# A minibinder and its variants against a MarR family regulator

The starting design was a 65-residue minibinder that laid two helices against a DNA-binding MarR family transcriptional regulator from Verrucomicrobiota.

Target: MPTPRKITQKQYETLAAFRFALRQFLRFSEQAAHGAGVTPQQHQALLAIKGFPGRAKVTVGELAERLQIAHHSTVGLVDRLTSEKLVIREACKEDRRQVHVSLTKRGERLLEGLSSSHQEELRRIGPELRDLLEEMAGPKKEK

Starting design: SMKEELDEILYALEKKIDRMVANIKELMDNEDSSEGVSDQLTDAIRDMLETMDEYDRIKAMYDAQ

Predicted structure:
Amino acid sequence: MPTPRKITQKQYETLAAFRFALRQFLRFSEQAAHGAGVTPQQHQALLAIKGFPGRAKVTVGELAERLQIAHHSTVGLVDRLTSEKLVIREACKEDRRQVHVSLTKRGERLLEGLSSSHQEELRRIGPELRDLLEEMAGPKKEK
Amino acid sequence: SMKEELDEILYALEKKIDRMVANIKELMDNEDSSEGVSDQLTDAIRDMLETMDEYDRIKAMYDAQ
């Protein structure tokens, strides 16, 4: 029977500080997306399209799977991104029933700005997060 | 009993959080090495906060027993 792990006051303080830092980062991320004129979900969709393994364009079904949302919600998301000229749709030459979605140059520039500001923010808070993570690393790795 | 069931859920969430901490650490160690690491790290951070919130919810139920 596993026994409950004993939590010291120092461990409690470390967990609280880590959680607070993470919440501040997510607040930054949401504010950055808003300042760029997109919702956080639209930002995540642009990232999923850009970062899709081995390709610069994806089907709506693949995007829905990557975002773990319903297909119809993904269609609506793509519709809004298209109306903002951040993505384009193309029929697939190999299978015309498939529609591919890719970033426009405007979409790529917007995403670059967000990724740059996110990377800068992660660099700013990185030393604190690394210190907290090392304090929280407990048992040896598990398989 | 309900309290035993909640305790088992809390234990599982604690183990899940430990794995999430390890994953975030690995992503941070690689942040300069590939495109998309910042979005992976952002997703991992969001997932971890959601898991910690679930832990708090279950803990409140446990304490109310």

On binder helix 1, V21, I24 and M28 covered the patch around target L129 and L133. On helix 2, L41, I45, M48 and L49 faced target F18, L22, F25, L26 and L122. Acidic binder residues flanked this hydrophobic surface, pairing with target R19, R23 and R130.

Structures and outcomes alike came from computation, with nothing measured at the bench. Every swap below was made in the binder and judged against the template, meaning the best design up to that point.

## 1. E31L

E31L scored far above the starting design and became the template. Near the end of helix 1, the glutamate had formed a salt bridge with target R130. Leucine instead nestled against target Q119, L122 and R123, with a backbone hydrogen bond to Q119. Covering this partly nonpolar patch was apparently worth more than the charge pair.

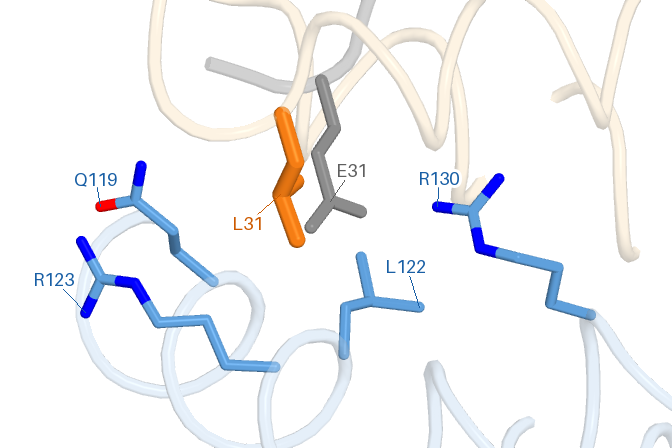
E31L, with the old side chain in gray, the new one in orange, and target Q119, L122, R123 and R130 in blue. Each close-up shows one of several predicted models, with close polar atoms joined by dashes; the discussion ignores those that don't recur across predictions.

## 2. T42S

T42S scored level with the template and was not kept. On helix 2, threonine had touched target F25 and H118, while serine, one methyl group smaller, reached only F25. That methyl seemed to contribute little.

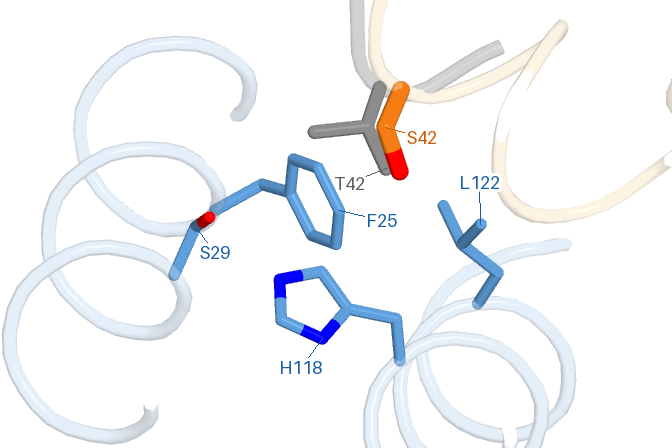
T42S beside target F25 and H118.

## 3. T42I

With T42I the result was again about even, so threonine stayed. Isoleucine retained both target F25 and H118, although some helix 1 contacts dropped away. The hydroxyl at this position therefore looked dispensable too.

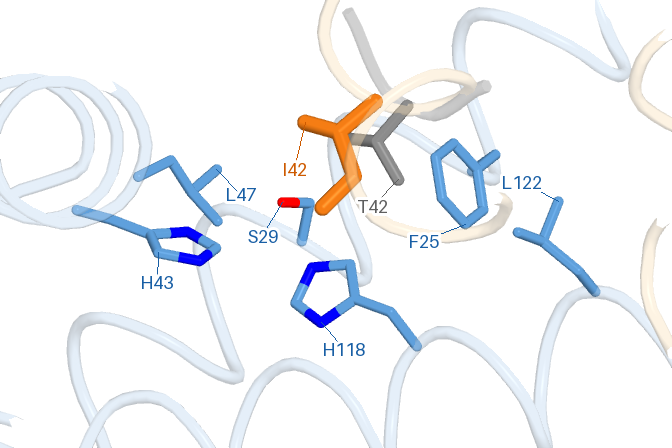
T42I among target F25, H118 and L122.

## 4. E4V + L31Y + L49Y

E4V + L31Y + L49Y scored below the template and was set aside. Binder position 4 had no steady contact before or after. Y31 kept the backbone hydrogen bond to target Q119 but no longer packed against it. On helix 2, Y49 reached target R19 and hydrogen-bonded to R23, which lost its salt bridge with binder D53. Either tyrosine may have fitted less well than leucine, but neither was tested alone.

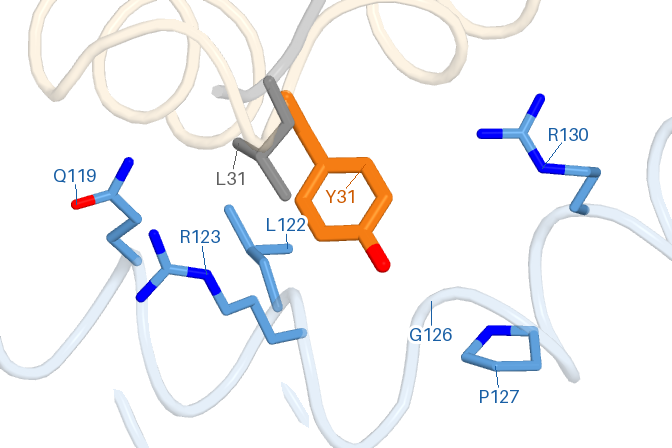
L31Y with target Q119, L122 and R123.

## 5. M52F

M52F made no real difference, and the template stood. The helix 2 methionine had rested against target F18 and R19. Phenylalanine added target L15, while binder I45 lost touch with target L26, so the ring may simply have traded one contact for another.

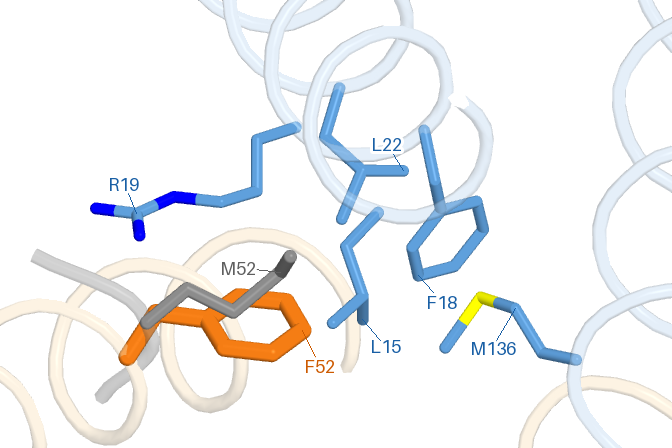
M52F near target L15, F18 and R19.

## 6. S38A

S38A scored above the template and was carried forward. Early in helix 2, serine had hydrogen-bonded to the backbone of target S115 and leaned on Q119. Alanine kept only the Q119 contact, but binder S34 gained a backbone hydrogen bond to that glutamine and binder E35 reached target S116. Alanine favors helices and is easier to bury than serine, which may have helped this stretch settle.

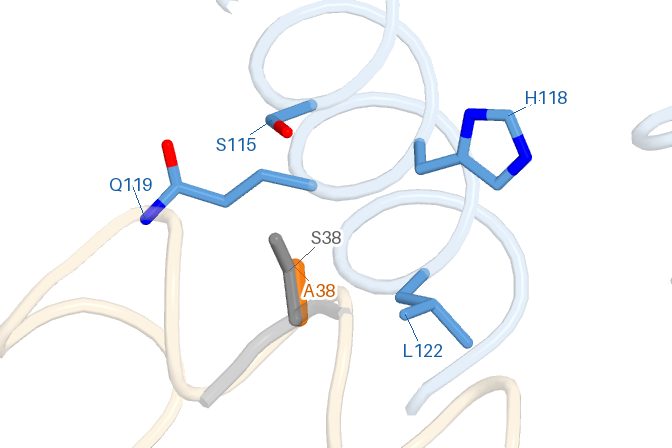
S38A facing target S115, H118 and Q119.

## 7. I45F

I45F scored about the same as the template and was not adopted. In the middle of helix 2, isoleucine had contacted target L22, F25 and L26. Phenylalanine gave up L26 and extended to target L122 and L129. Contacts lost elsewhere, including binder V21 with target L133, possibly offset the longer reach.

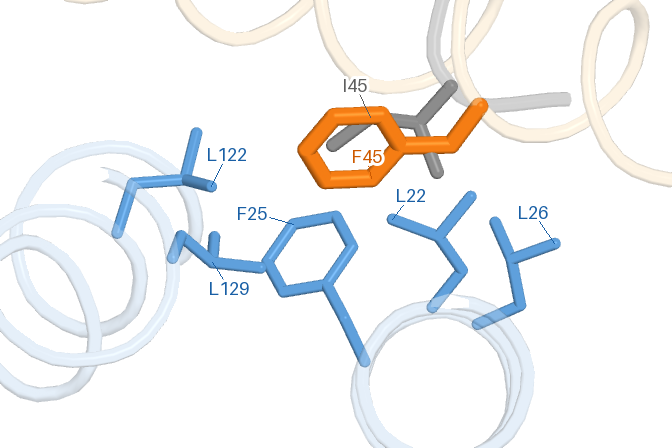
I45F surrounded by target L22, F25, L26, L122 and L129.

## 8. D43S + R46V + D56Y

The design with D43S + R46V + D56Y scored below the template and was dropped. All three swaps lay on helix 2, where position 43 only grazed the target either way. V46 largely lost the arginine's contact with target L26, and Y56 replaced a salt bridge to target R19 with packing against L15 and R19. Either loss could have mattered, but the effects were not separated.

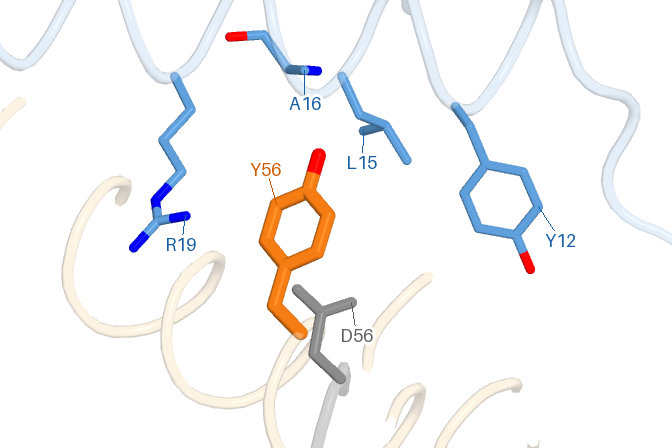
D56Y next to target L15 and R19.

## 9. D29E

D29E tied with the template, which stayed in place. The helix 1 aspartate had paired with target R130, whereas the longer glutamate hardly reached it. That salt bridge was probably a minor contributor.

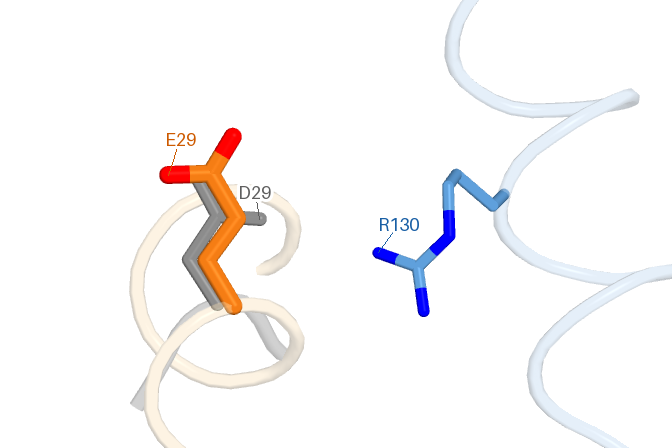
D29E opposite target R130.

## 10. E35Q

E35Q left the score essentially unchanged and was not retained. At the start of helix 2, glutamate had lain against target S115 and S116, and glutamine kept only S115. The negative charge did not appear necessary.

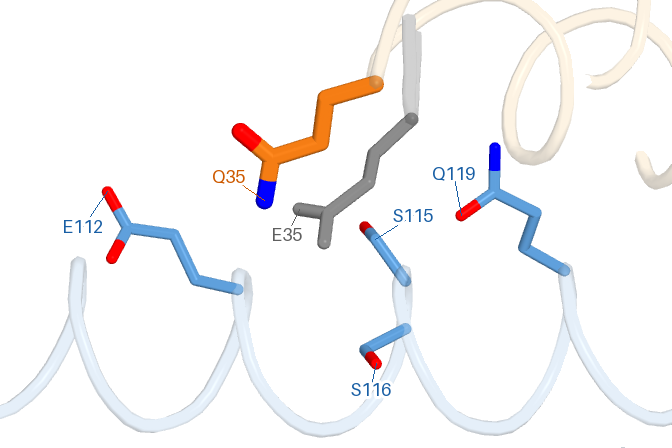
E35Q alongside target S115 and S116.

## 11. L41W + T42S + L49G

L41W + T42S + L49G scored far below the template and was discarded. Binder L41 had contacted target L122, and binder L49 target R23. The variant could not be placed reliably on the target, leaving no new contacts to interpret. Since T42S alone had been neutral on an earlier template, the likelier causes were crowding by tryptophan or a glycine that removed packing and loosened helix 2.

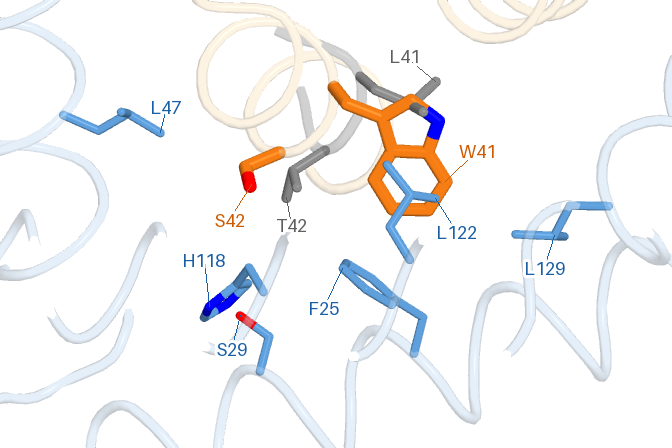
T42S and L41W with target F25, H118, L122 and L129.

## 12. D56W

D56W scored on a par with the template, so aspartate remained. Tryptophan exchanged the salt bridge with target R19 for contacts with target I7, Y12 and L15. Elsewhere the binder picked up target R5, while its D53 lost target R23. The added packing may have balanced the missing charge pairs.

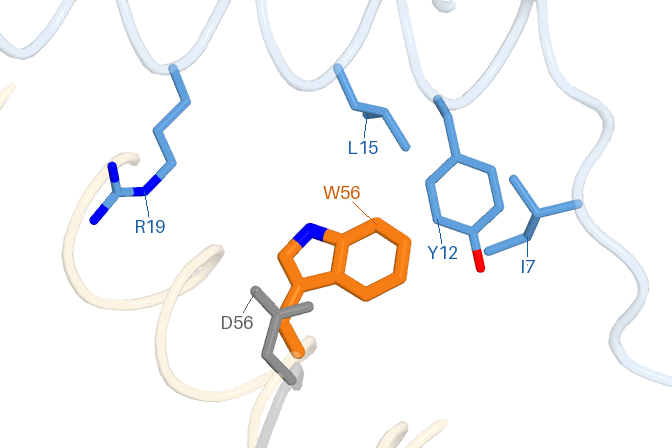
D56W among target I7, Y12, L15 and R19.

## 13. S34D + E35D + I45V

Together, S34D + E35D + I45V scored below the template and went no further. In the binder's loop, D34 lost the backbone hydrogen bond to target Q119, and neighboring D35 made no steady contact. V45 touched the same target residues as isoleucine, with less bulk. A disturbed turn or thinner central packing could each explain the drop.

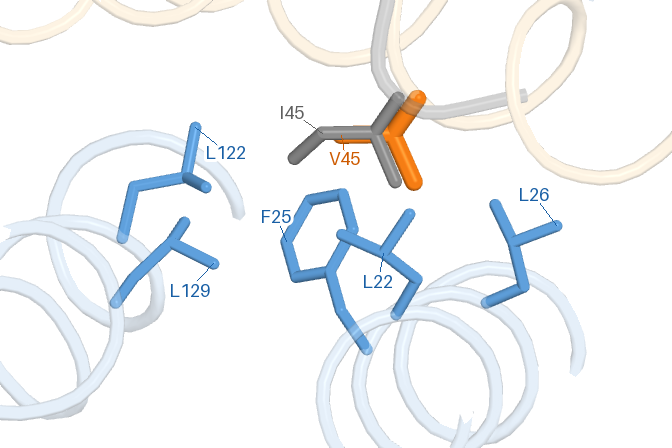
I45V against target L22, F25 and L26.

## 14. I24T

I24T neither raised nor lowered the score appreciably and was left behind. Both side chains reached from helix 1 to target L133, and binder V21 shifted toward target M136 and A137. This edge seemed able to adjust to a smaller, more polar residue.

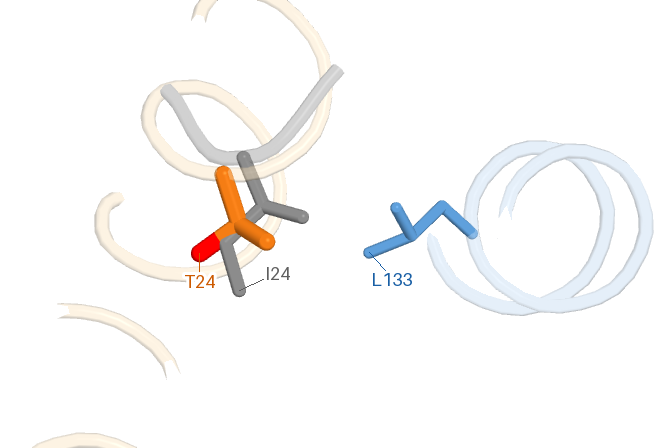
I24T beside target L133.

## 15. E35N

E35N roughly matched the template without replacing it. Where glutamate had simply rested on target S115 and S116, asparagine hydrogen-bonded to target E112 and S116 and touched S115 and Q119. The new bonds may have gained little because these polar groups could also bond to water.

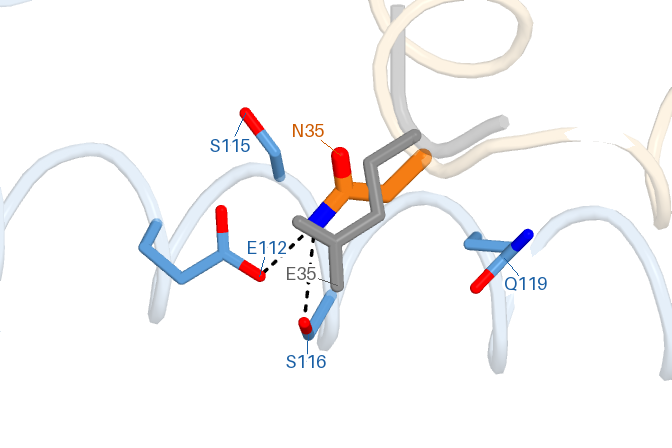
E35N with target E112, S115, S116 and Q119.

## 16. M28I + M52K + D56Q

M28I + M52K + D56Q scored far below the template and was rejected. K52 lost target F18 and put a positive charge beside target R19, just as Q56 gave up the salt bridge to that arginine. On helix 1, I28 lost target G126, and binder V21 and I24 came away from target L133. Charge repulsion was a plausible cause, though no swap was isolated.

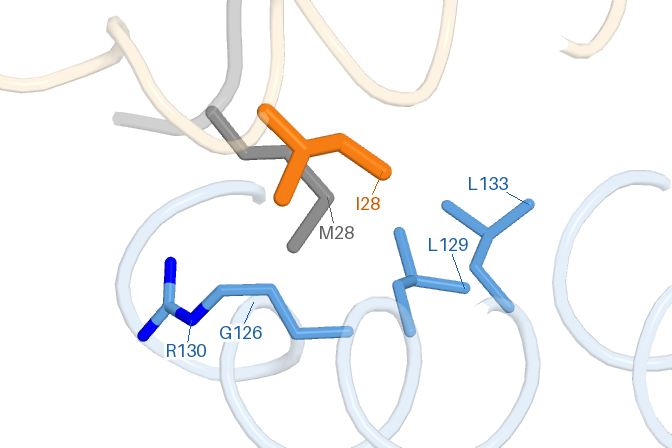
M28I near target G126, L129, R130 and L133.

## 17. L41I

For L41I the score held about steady, and leucine was retained. Both isomers contacted target L122, suggesting that this helix 2 site tolerated different branching at the same size.

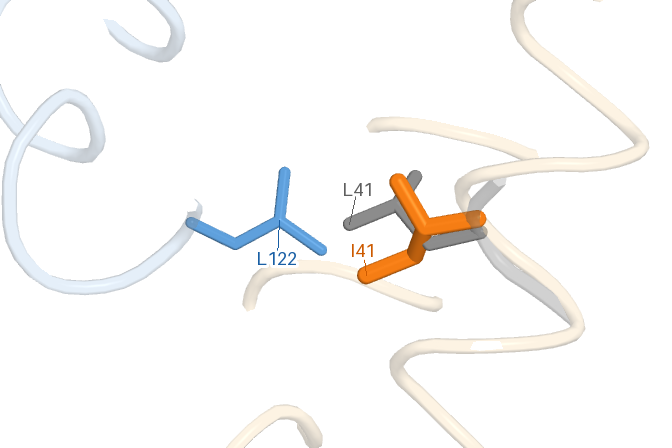
L41I facing target L122.

## 18. D7G + M28L + I45F

D7G + M28L + I45F scored above the template and replaced it. Early in helix 1, G7 lost the salt bridge to target R5, but binder E14 and D18 engaged that residue instead. L28 stayed against target L129 and swapped methionine's packing with target G126 and R130 for a backbone hydrogen bond to R130. F45 again spanned target L22, F25, L122 and L129. Because I45F alone had been neutral, the gain presumably came from the other swaps or from the combination.

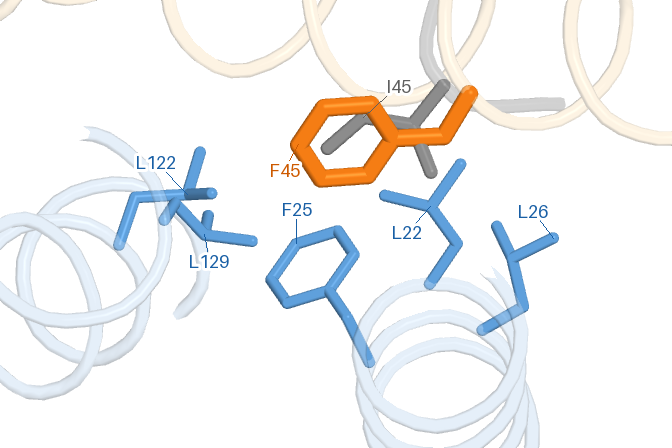
I45F between target L22, F25, L122 and L129.

## What the predictions favored

Design 18 was the best overall. It carried D7G + M28L + E31L + S38A + I45F and scored far above the start, with a confidently predicted interface.

Final design: SMKEELGEILYALEKKIDRMVANIKELLDNLDSSEGVADQLTDAFRDMLETMDEYDRIKAMYDAQ

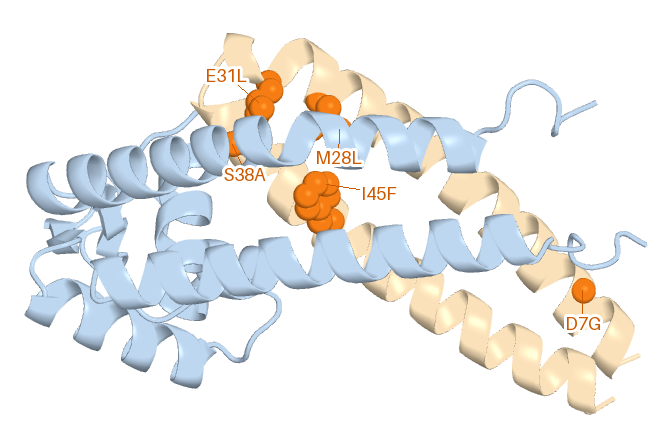
The final complex, with the target in pale blue, the binder in pale orange and side chains that differ from the start as orange spheres.

The predictions favored a hydrophobic face across both binder helices. The clearest single-swap evidence supported leucine at binder position 31 and alanine at 38, both beside target Q119. The center took leucine or isoleucine at 41, isoleucine or phenylalanine at 45, and methionine or phenylalanine at 52. In the best design, binder L28, M48 and L49 completed that face, while binder D53 and D56 paired with target R23 and R19.

Binder positions 24, 29, 35 and 42 tolerated the single swaps tried, as did 56 with tryptophan, and extra contacts alone did not ensure a higher score. The cautions were less certain because they came from combined swaps. They argued against a positive charge near target R19, bulky aromatics at binder positions 31, 41 or 49, glycine at 49, and shrinking 45 while placing aspartates at the turn between the helices.